# Reading a nanobody interface with a RelE/ParE toxin

The target is a type II toxin-antitoxin system RelE/ParE family toxin from Alphaproteobacteria.

Target sequence: MPSDREPGYFLSRAAERDLDLIWDYTSQQWGISQADTYLRRIHAALARLPDFPGAGHAVDEIRQGYRVLPIEARCAFYRTMKDGIEVVRILHGRMAARGKFAVAKQGE

Starting nanobody, numbered sequentially along the chain: EVQLLESGGGLVQPGGSLRLSCAASGFNVRYYAMSWVRQAPGKGPEWVSGIAPFEDITYYARSVKGRFTISRDNSKNTLYLQMNSLRAEDTAVYYCARHQYANRPSFPLSMLEYRGQGTLVTVSS

Predicted complex (target, then binder):
């Protein structure tokens, strides 16, 4: 049964676009079934974050209050909110290591 | 911008069937928990059915279980509600809604985001 009182996670617009790109690339390379499986693994890892918000590594040097959780070949950038977790970006590990993380305004 | 457009309502006799559609734009329905909510005349909103993100795990209110089926088509970014064995008490305006959290559905209508204008279902002889 769904519960409206448990914390959850939600996605920024940028993180949604990151997932679209991941799905598009994965489906082109390995097919739709593999892309769906990969996104489910990402979702499963993200779904645990509200229960363990400290699981990722703090990256205050990139952005104050942000943490990074490695997931497969990706890194999820997130922050803790009063009512849950906001996933801000889901980037390839090489991009995260380069510090190319930005929280852009929606529509930019 | 996030938009939801419900359709498929109408007048139907008891025992009949209708299929409601909810066309979504501005977000991907596969990433969010989605629900149908209905409001009968003179009553408060009632949660009807929900579907989990990424998966085909579905949930139903006791009053509709076995008669209604929620589904979605990710390629069309559209949510559906198949309503069978309709009864007079199913008469309501039906709304689809996106849940605030991607991984957790919510029951109260006030906790849902981006509700459209709804579609009227009338079940009468």
């Amino acid at each position: 049964m769904p519960s409206d009182r448990e914390p959850g996670y939600f996605l920024s617009r940028a993180a949604e676009r990151d997932l679209d790109l991941i799905w598009d690339y994965t489906s082109q390379q390995w097919g739709i079934s593999q892309a769906d499986t990969y996104l489910r693994r990402i979702h499963a890892a993200l779904a645990r974050l509200p229960d363990f918000p400290g699981a990722g590594h703090a990256v205050d040097e990139i952005r104050q209050g942000y943490r990074v959780l490695p997931i497969e070949a990706r890194c999820a950038f997130y922050r803790t909110m009063k009512d849950g977790i906001e996933v801000v970006r889901i980037l390839h590990g090489r991009m995260a290591a380069r510090g190319k993380f930005a929280v852009a305004k929606q529509g930019e | 911008e996030v938009q939801l457009l419900e359709s498929g309502g109408g007048l139907v006799q008891p025992g009949g069937s209708l299929r409601l559609s909810c066309a979504a734009s501005g977000f991907n329905v596969r990433y969010y928990a989605m629900s149908w909510v209905r409001q009968a005349p003179g009553k408060g909103p009632e949660w009807v059915s929900g579907i989990a993100p990424f998966e085909d795990i579905t949930y139903y209110a006791r009053s509709v279980k076995g008669r209604f089926t929620i589904s979605r088509d990710n390629s069309k970014n559209t949510l559906y509600l198949q309503m069978n064995s309709l009864r007079a008490e199913d008469t309501a305006v039906y709304y689809c809604a996106r849940h605030q959290y991607a991984n957790r559905p919510s029951f109260p209508l006030s906790m849902l985001e981006y509700r459209g204008q709804g579609t009227l279902v009338t079940v009468s002889s």

Nothing here is measured in an experiment: the structures and the effects on binding are all computational predictions.

## CDR3 and the target's N-terminal segment

Round 1 makes the replacement Tyr101Ser in the binder's CDR3. The tyrosine rests against target Gly8, Tyr9, Phe10 and Asp83, and hydrogen bonds to the Asp83 backbone. Predicted binding is about unchanged, so the starting design remains the current lead. Serine keeps only the Gly8 and Phe10 contacts, and binder Arg104 loses its salt bridge to target Glu6. Binder Gln100 now reaches Phe10, which may partly compensate.

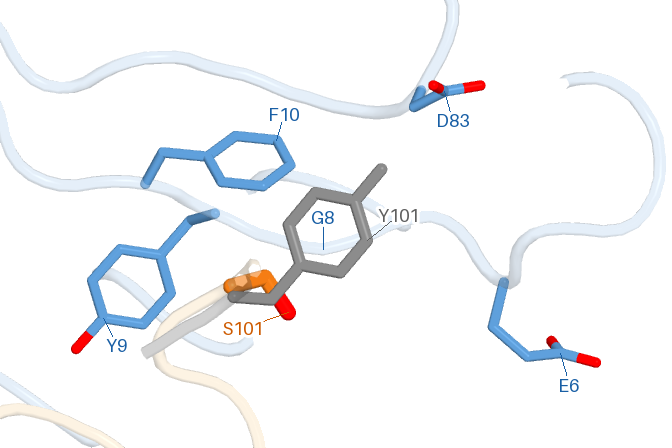
Tyr101Ser, with the old side chain gray, the new one orange, and target Glu6, Gly8, Tyr9, Phe10 and Asp83 blue. Dashes in these pictures mark polar contacts in a single prediction; a bond that most other predictions lack is treated as absent in the text.

Round 2 tries Asn103Phe, where the asparagine touches target Tyr9 and hydrogen bonds to its backbone. The replacement is predicted to be tolerated, without displacing the lead. Phenylalanine holds Tyr9 through a backbone hydrogen bond and extends to target His43 and Ala47. Binder Arg104 loses its bond to the backbone of target Pro7, so gains and losses may cancel.

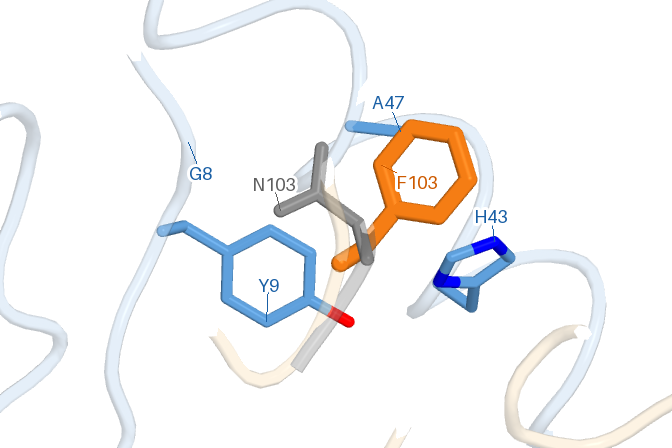
Asn103Phe beside target Gly8, Tyr9, His43 and Ala47.

Round 3 pairs Pro105Val with Ser110Leu. The proline lies against target Pro2, while the serine has no lasting target contact. The calculation favors the pair, which becomes the current lead. Valine still meets Pro2 and leucine finds no steady partner, so the contacts do not explain the gain, and neither replacement can take the credit alone.

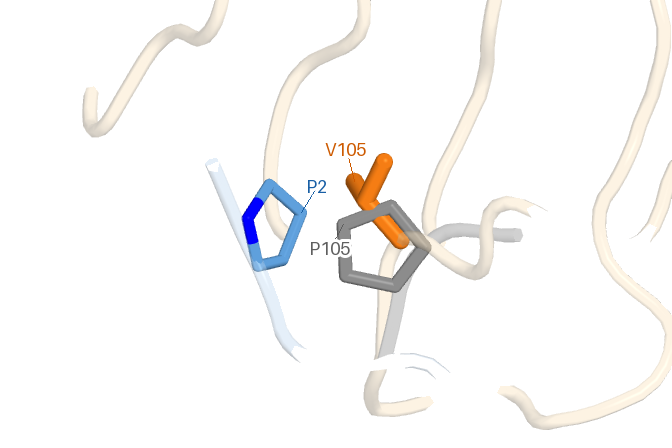
Pro105Val next to target Pro2.

In round 4, Pro108Asp changes a proline that sits against target Asp4. Predicted binding is improved, and the replacement is carried forward. The aspartate stays beside Asp4, bringing two negative charges together. That would ordinarily be a cost, so this contact does not account for the result.

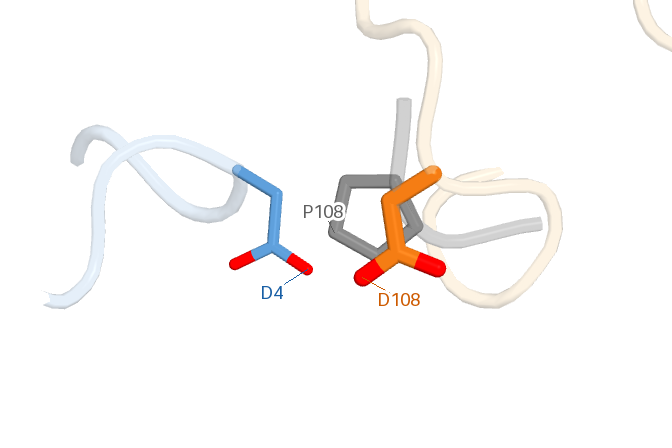
Pro108Asp next to target Asp4.

## Across the three binding loops

Round 5 moves to CDR1 with Asn28His. The asparagine hydrogen bonds to target Asp20 and, through its backbone, to Glu16 on the same helix. The change is predicted to be severely damaging and is dropped. Histidine keeps the Asp20 bond but loses the one to Glu16, and binder Tyr31 no longer packs against Asp20. The bulkier ring may disturb how the loop sits on the helix.

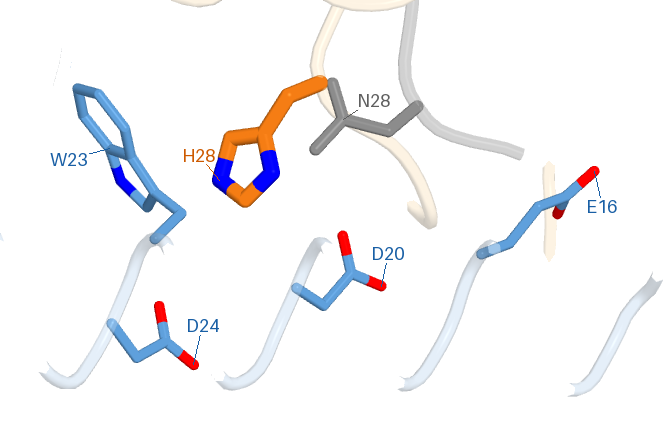
Asn28His with target Glu16, Asp20, Trp23 and Asp24.

Round 6 tests Phe107Ser in CDR3. The phenylalanine touches target Met1 and Pro2 in the starting design, but has no consistent partner in the current lead. Serine is predicted to be advantageous and joins the lead. It hydrogen bonds to target Asp4, suggesting that a small polar group suits this acidic spot better than an unengaged hydrophobic ring.

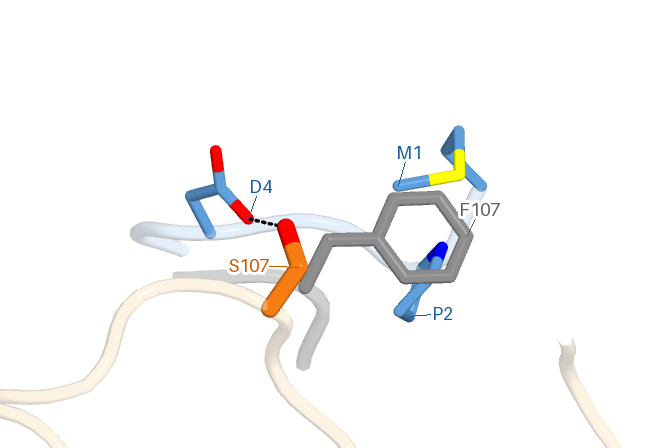
Phe107Ser near target Met1, Pro2 and Asp4.

Round 7 brings Phe54Leu to CDR2, where the ring leans on the target's helical residues Leu39 and His43. Predicted binding is reduced, and phenylalanine stays. Leucine touches the same two residues, so the difference may lie in fit, with a branched side chain covering this surface less well than a broad, flat ring.

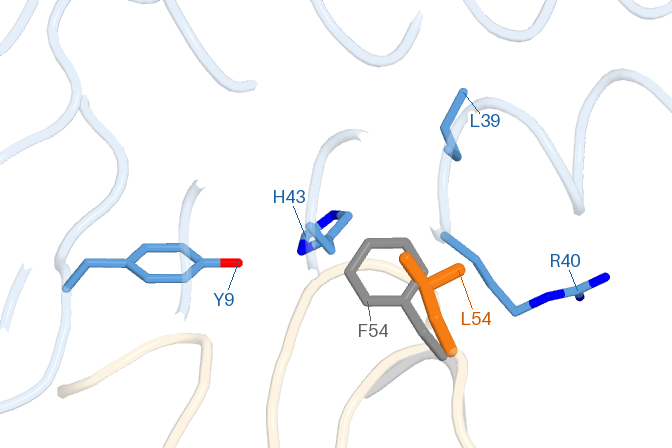
Phe54Leu among target Tyr9, Leu39, Arg40 and His43.

## The target's helices and neighboring strand

Round 8 introduces Arg30Trp in CDR1. The arginine lies against target Trp23 and forms a salt bridge with Asp36. This replacement is favored by the calculation and enters the lead. Tryptophan spans target Trp23, Asp36, Leu39 and Arg40, and that wider packing plausibly outweighs the lost salt bridge.

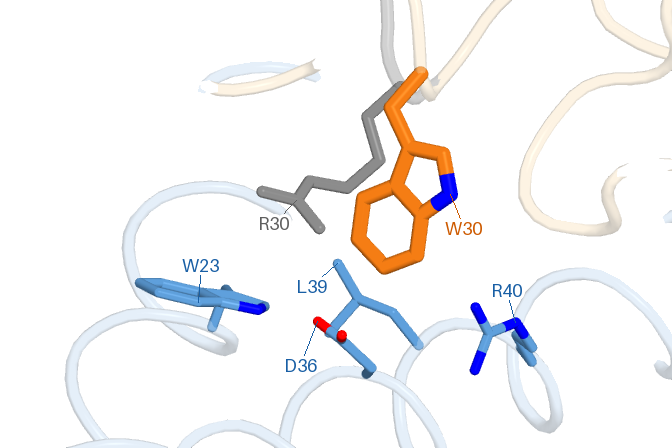
Arg30Trp with target Trp23, Asp36, Leu39 and Arg40.

Round 9 combines the reversal Trp30Arg with Tyr31Leu. Next to the patch covered by the tryptophan, the tyrosine contacts target Leu19, Asp20 and Leu39 and hydrogen bonds to both the side chain and backbone of Asp20. Predicted binding is essentially unchanged, and the lead stands. Arginine recovers its Trp23 contact and Asp36 salt bridge, while leucine settles against target Leu11, Glu16 and Leu19. New polar links, from binder Asn28 to target Asp20 and binder Arg98 to target Glu16, may offset the losses.

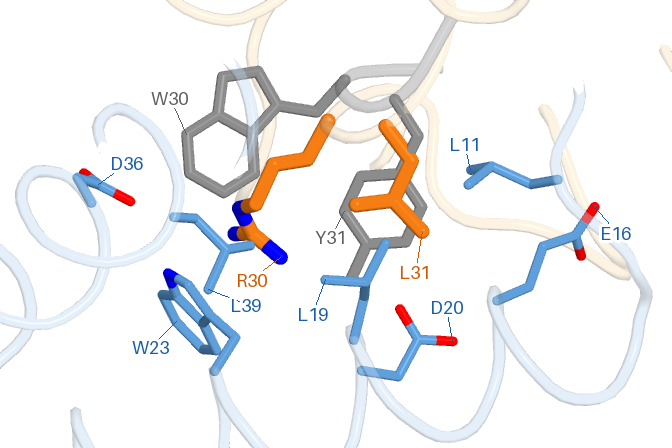
Trp30Arg and Tyr31Leu with target Leu11, Glu16, Leu19, Asp20, Trp23, Asp36 and Leu39.

Round 10 makes Trp30Lys together with Arg104Tyr. The tryptophan covers its helical patch, while the CDR3 arginine pairs with target Glu6 and bonds to the Pro7 backbone. The calculation strongly disfavors the combination, and neither change is kept. Lysine only grazes target Trp23 and Leu39. Tyrosine retains the Pro7 bond and meets target Arg5 and Gly8, but cannot form the salt bridge, and binder Ser107 lets go of target Asp4. Either replacement, or both, could be responsible.

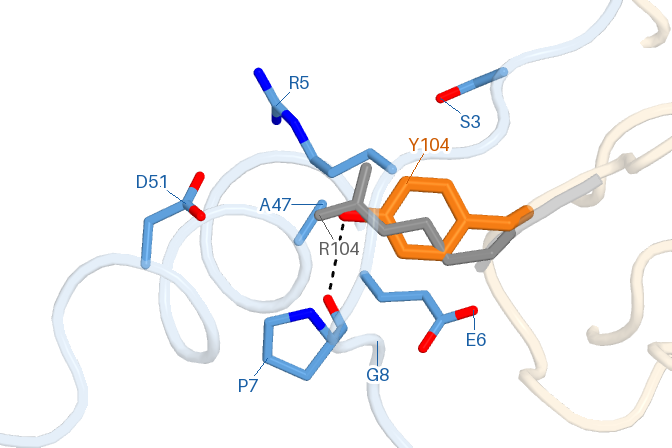
Arg104Tyr with target residues including Arg5, Glu6, Pro7 and Gly8.

Round 11 tries Phe54Glu. In the current lead, this phenylalanine contacts target Leu39 and His43, and its backbone bonds to Arg40. Predicted binding is greatly reduced, leaving the lead as it is. The variant cannot be placed reliably on the target, so its contacts are unknown. A likely difficulty is putting a charge against the nonpolar Leu39.

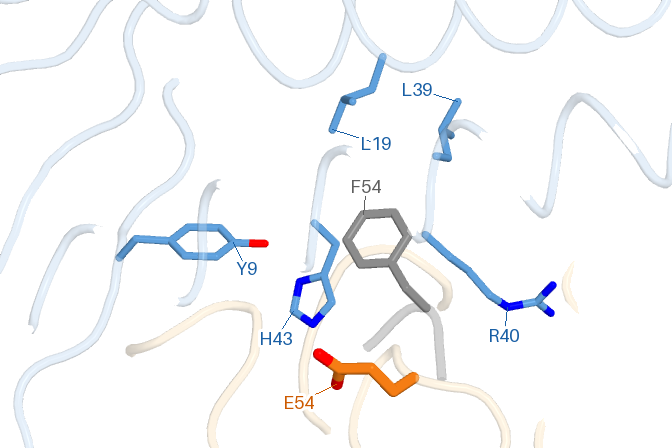
Phe54Glu, overlaid on the lead's pose, near target Tyr9, Leu19, Leu39, Arg40 and His43.

In round 12, Ala102Met alters a CDR3 residue that pairs backbone to backbone with target Tyr9 and nestles against Tyr9 and Leu11. Methionine is predicted to be highly damaging and is set aside. It keeps those interactions and adds target Phe10, while binder Tyr32 loses touch with Leu11. The longer side chain may crowd its neighbors along this strand.

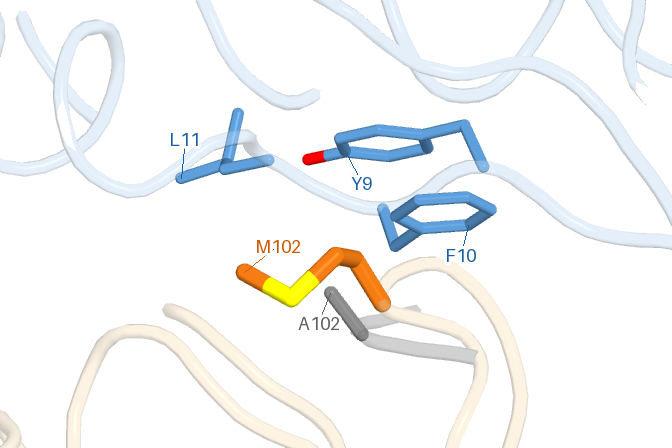
Ala102Met against target Tyr9, Phe10 and Leu11.

## Side chains of CDR1 and CDR2

Round 13 tests Tyr31Leu alone, replacing the ring that contacts target Leu19 and Leu39 and bonds to Asp20. It is strongly disfavored by the calculation, so tyrosine remains. Leucine touches target Glu16 and Leu19 but makes no bond to Asp20, and binder Trp30 loses target Arg40. The contrast with round 9 suggests that positions 30 and 31 are coupled: leucine is tolerated beside arginine but costly beside tryptophan.

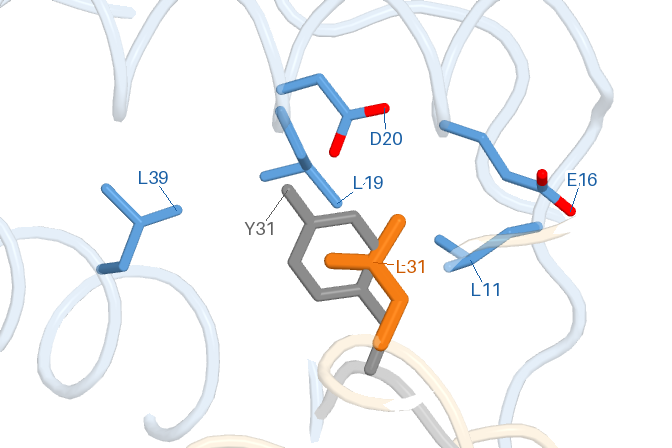
Tyr31Leu with target Leu11, Glu16, Leu19, Asp20 and Leu39.

Round 14 applies Tyr31Lys to the same site by target Leu19, Asp20 and Leu39. Predicted binding is sharply reduced, and the lead holds. No dependable binding arrangement emerges. Although lysine could in principle pair with the nearby acids, it probably substitutes poorly for a ring resting on leucines.

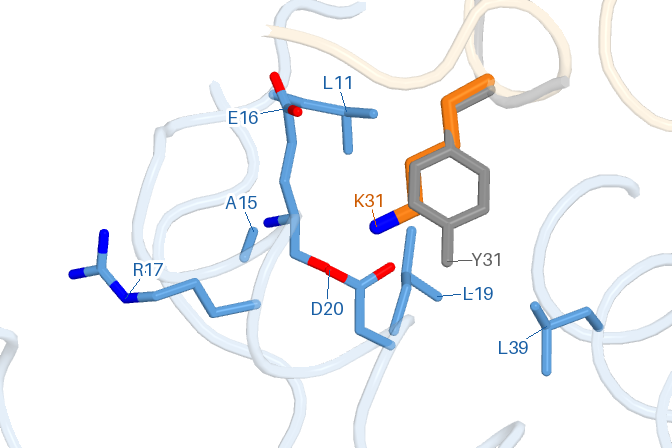
Tyr31Lys, overlaid on the lead's pose, near target residues including Glu16, Leu19, Asp20 and Leu39.

Round 15 makes Glu55Asp in CDR2, shortening a residue with no persistent target contact. The change is predicted to be tolerated but is not adopted. Aspartate merely brushes target Arg40, consistent with a peripheral position where the two acids are nearly interchangeable.

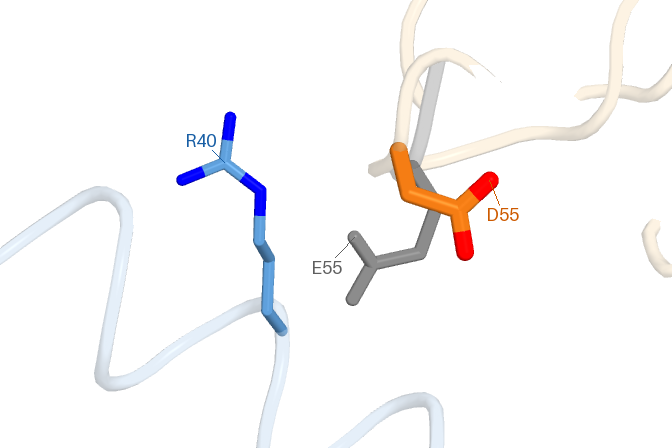
Glu55Asp near target Arg40.

Round 16 joins Tyr32Ser with Phe54Tyr. Binder Tyr32 touches target Leu11 and Glu16 and hydrogen bonds to the latter, while Phe54 engages target Leu39, Arg40 and His43. Together the replacements are predicted to be very damaging, and both are discarded. Serine has no stable contact, whereas Tyr54 keeps its partners and adds packing against Arg40. The loss at position 32 is a plausible cause, but the new hydroxyl at 54 may also cost something.

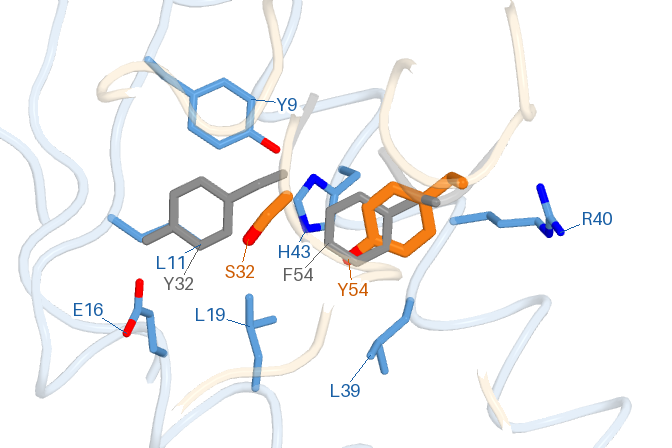
Tyr32Ser and Phe54Tyr with target residues including Leu11, Glu16, Leu39, Arg40 and His43.

Round 17 uses Tyr32Val to replace only the tyrosine bridging target Leu11 and Glu16. The calculation disfavors it, and the lead is retained. Valine holds neither partner, probably because it is short and lacks a hydroxyl. A new salt bridge from binder Arg98 to Glu16 apparently does not make up the difference.

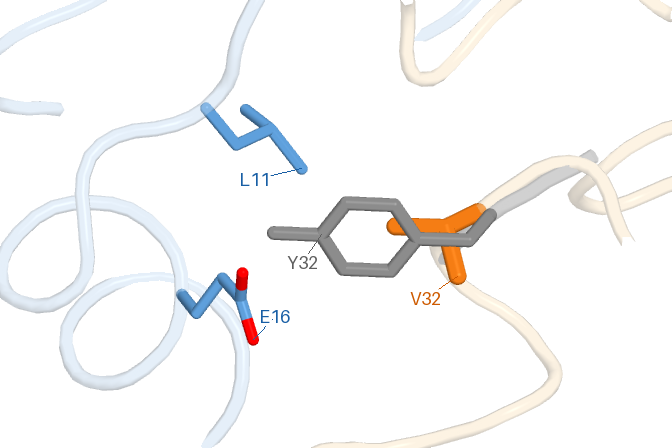
Tyr32Val beside target Leu11 and Glu16.

Round 18 makes Tyr31Pro, again replacing the ring that engages target Leu19, Asp20 and Leu39. Predicted binding is much reduced, and proline is not kept. It touches only target Leu11, while binder Trp30 trades target Asp36 and Arg40 for Leu19. Besides removing the ring and its hydrogen bonds, proline may reshape the CDR1 backbone.

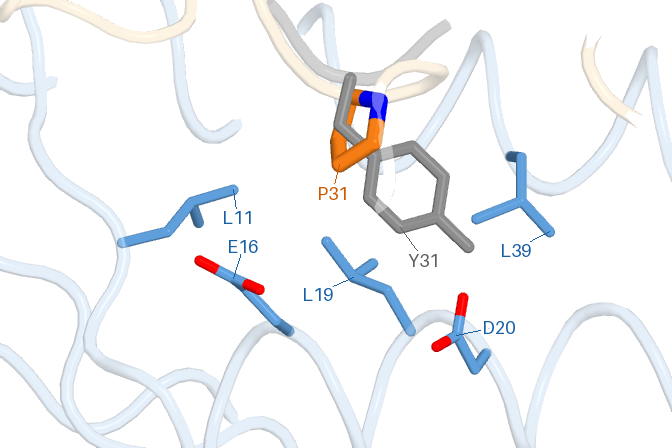
Tyr31Pro with target Leu11, Glu16, Leu19, Asp20 and Leu39.

## The whole interface

The best design overall is the lead from round 8, carrying Arg30Trp, Pro105Val, Phe107Ser, Pro108Asp and Ser110Leu. Its predicted binding is greatly improved over the start, and its interface is modelled with confidence.

Final sequence: EVQLLESGGGLVQPGGSLRLSCAASGFNVWYYAMSWVRQAPGKGPEWVSGIAPFEDITYYARSVKGRFTISRDNSKNTLYLQMNSLRAEDTAVYYCARHQYANRVSSDLLMLEYRGQGTLVTVSS

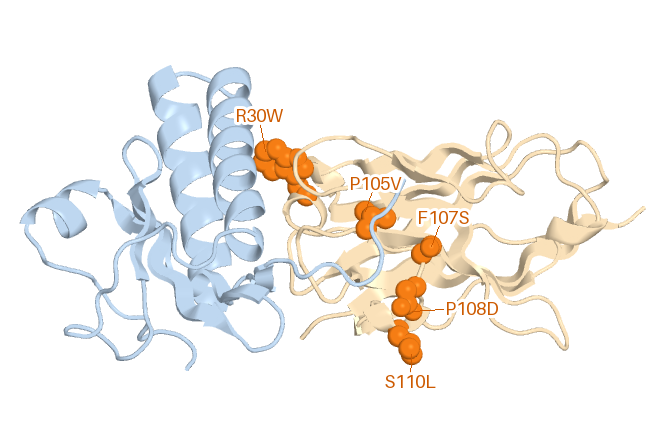
The final complex, with the target pale blue, the binder pale orange and side chains that differ from the start as orange spheres.

Against this target's helices, the predictions favor aromatic binder residues: Trp30 for broad packing, Tyr31 and Tyr32 to combine leucine contacts with hydrogen bonds to target Asp20 and Glu16, and Phe54 over target Leu39 and His43. At the strand, they prefer a small Ala102, with its backbone paired to target Tyr9.

Along the target's N-terminal loop, the favored design is mostly polar. Binder Arg104 pairs with target Glu6, and binder Ser107 bonds to target Asp4. Binder Asp108 forms a salt bridge with target Arg5 in the final model, a possible reason for its benefit. Binder Val105 and Leu110 are supported only as a pair, while positions 55, 101 and 103 each tolerate the one alternative tried.

The predictions argue against histidine at binder position 28, added bulk at 102, and exchanging the rings at 30, 31, 32 or 54 individually for charged or aliphatic side chains. They also favor judging positions 30 and 31 together, since the effect of one depends on the other.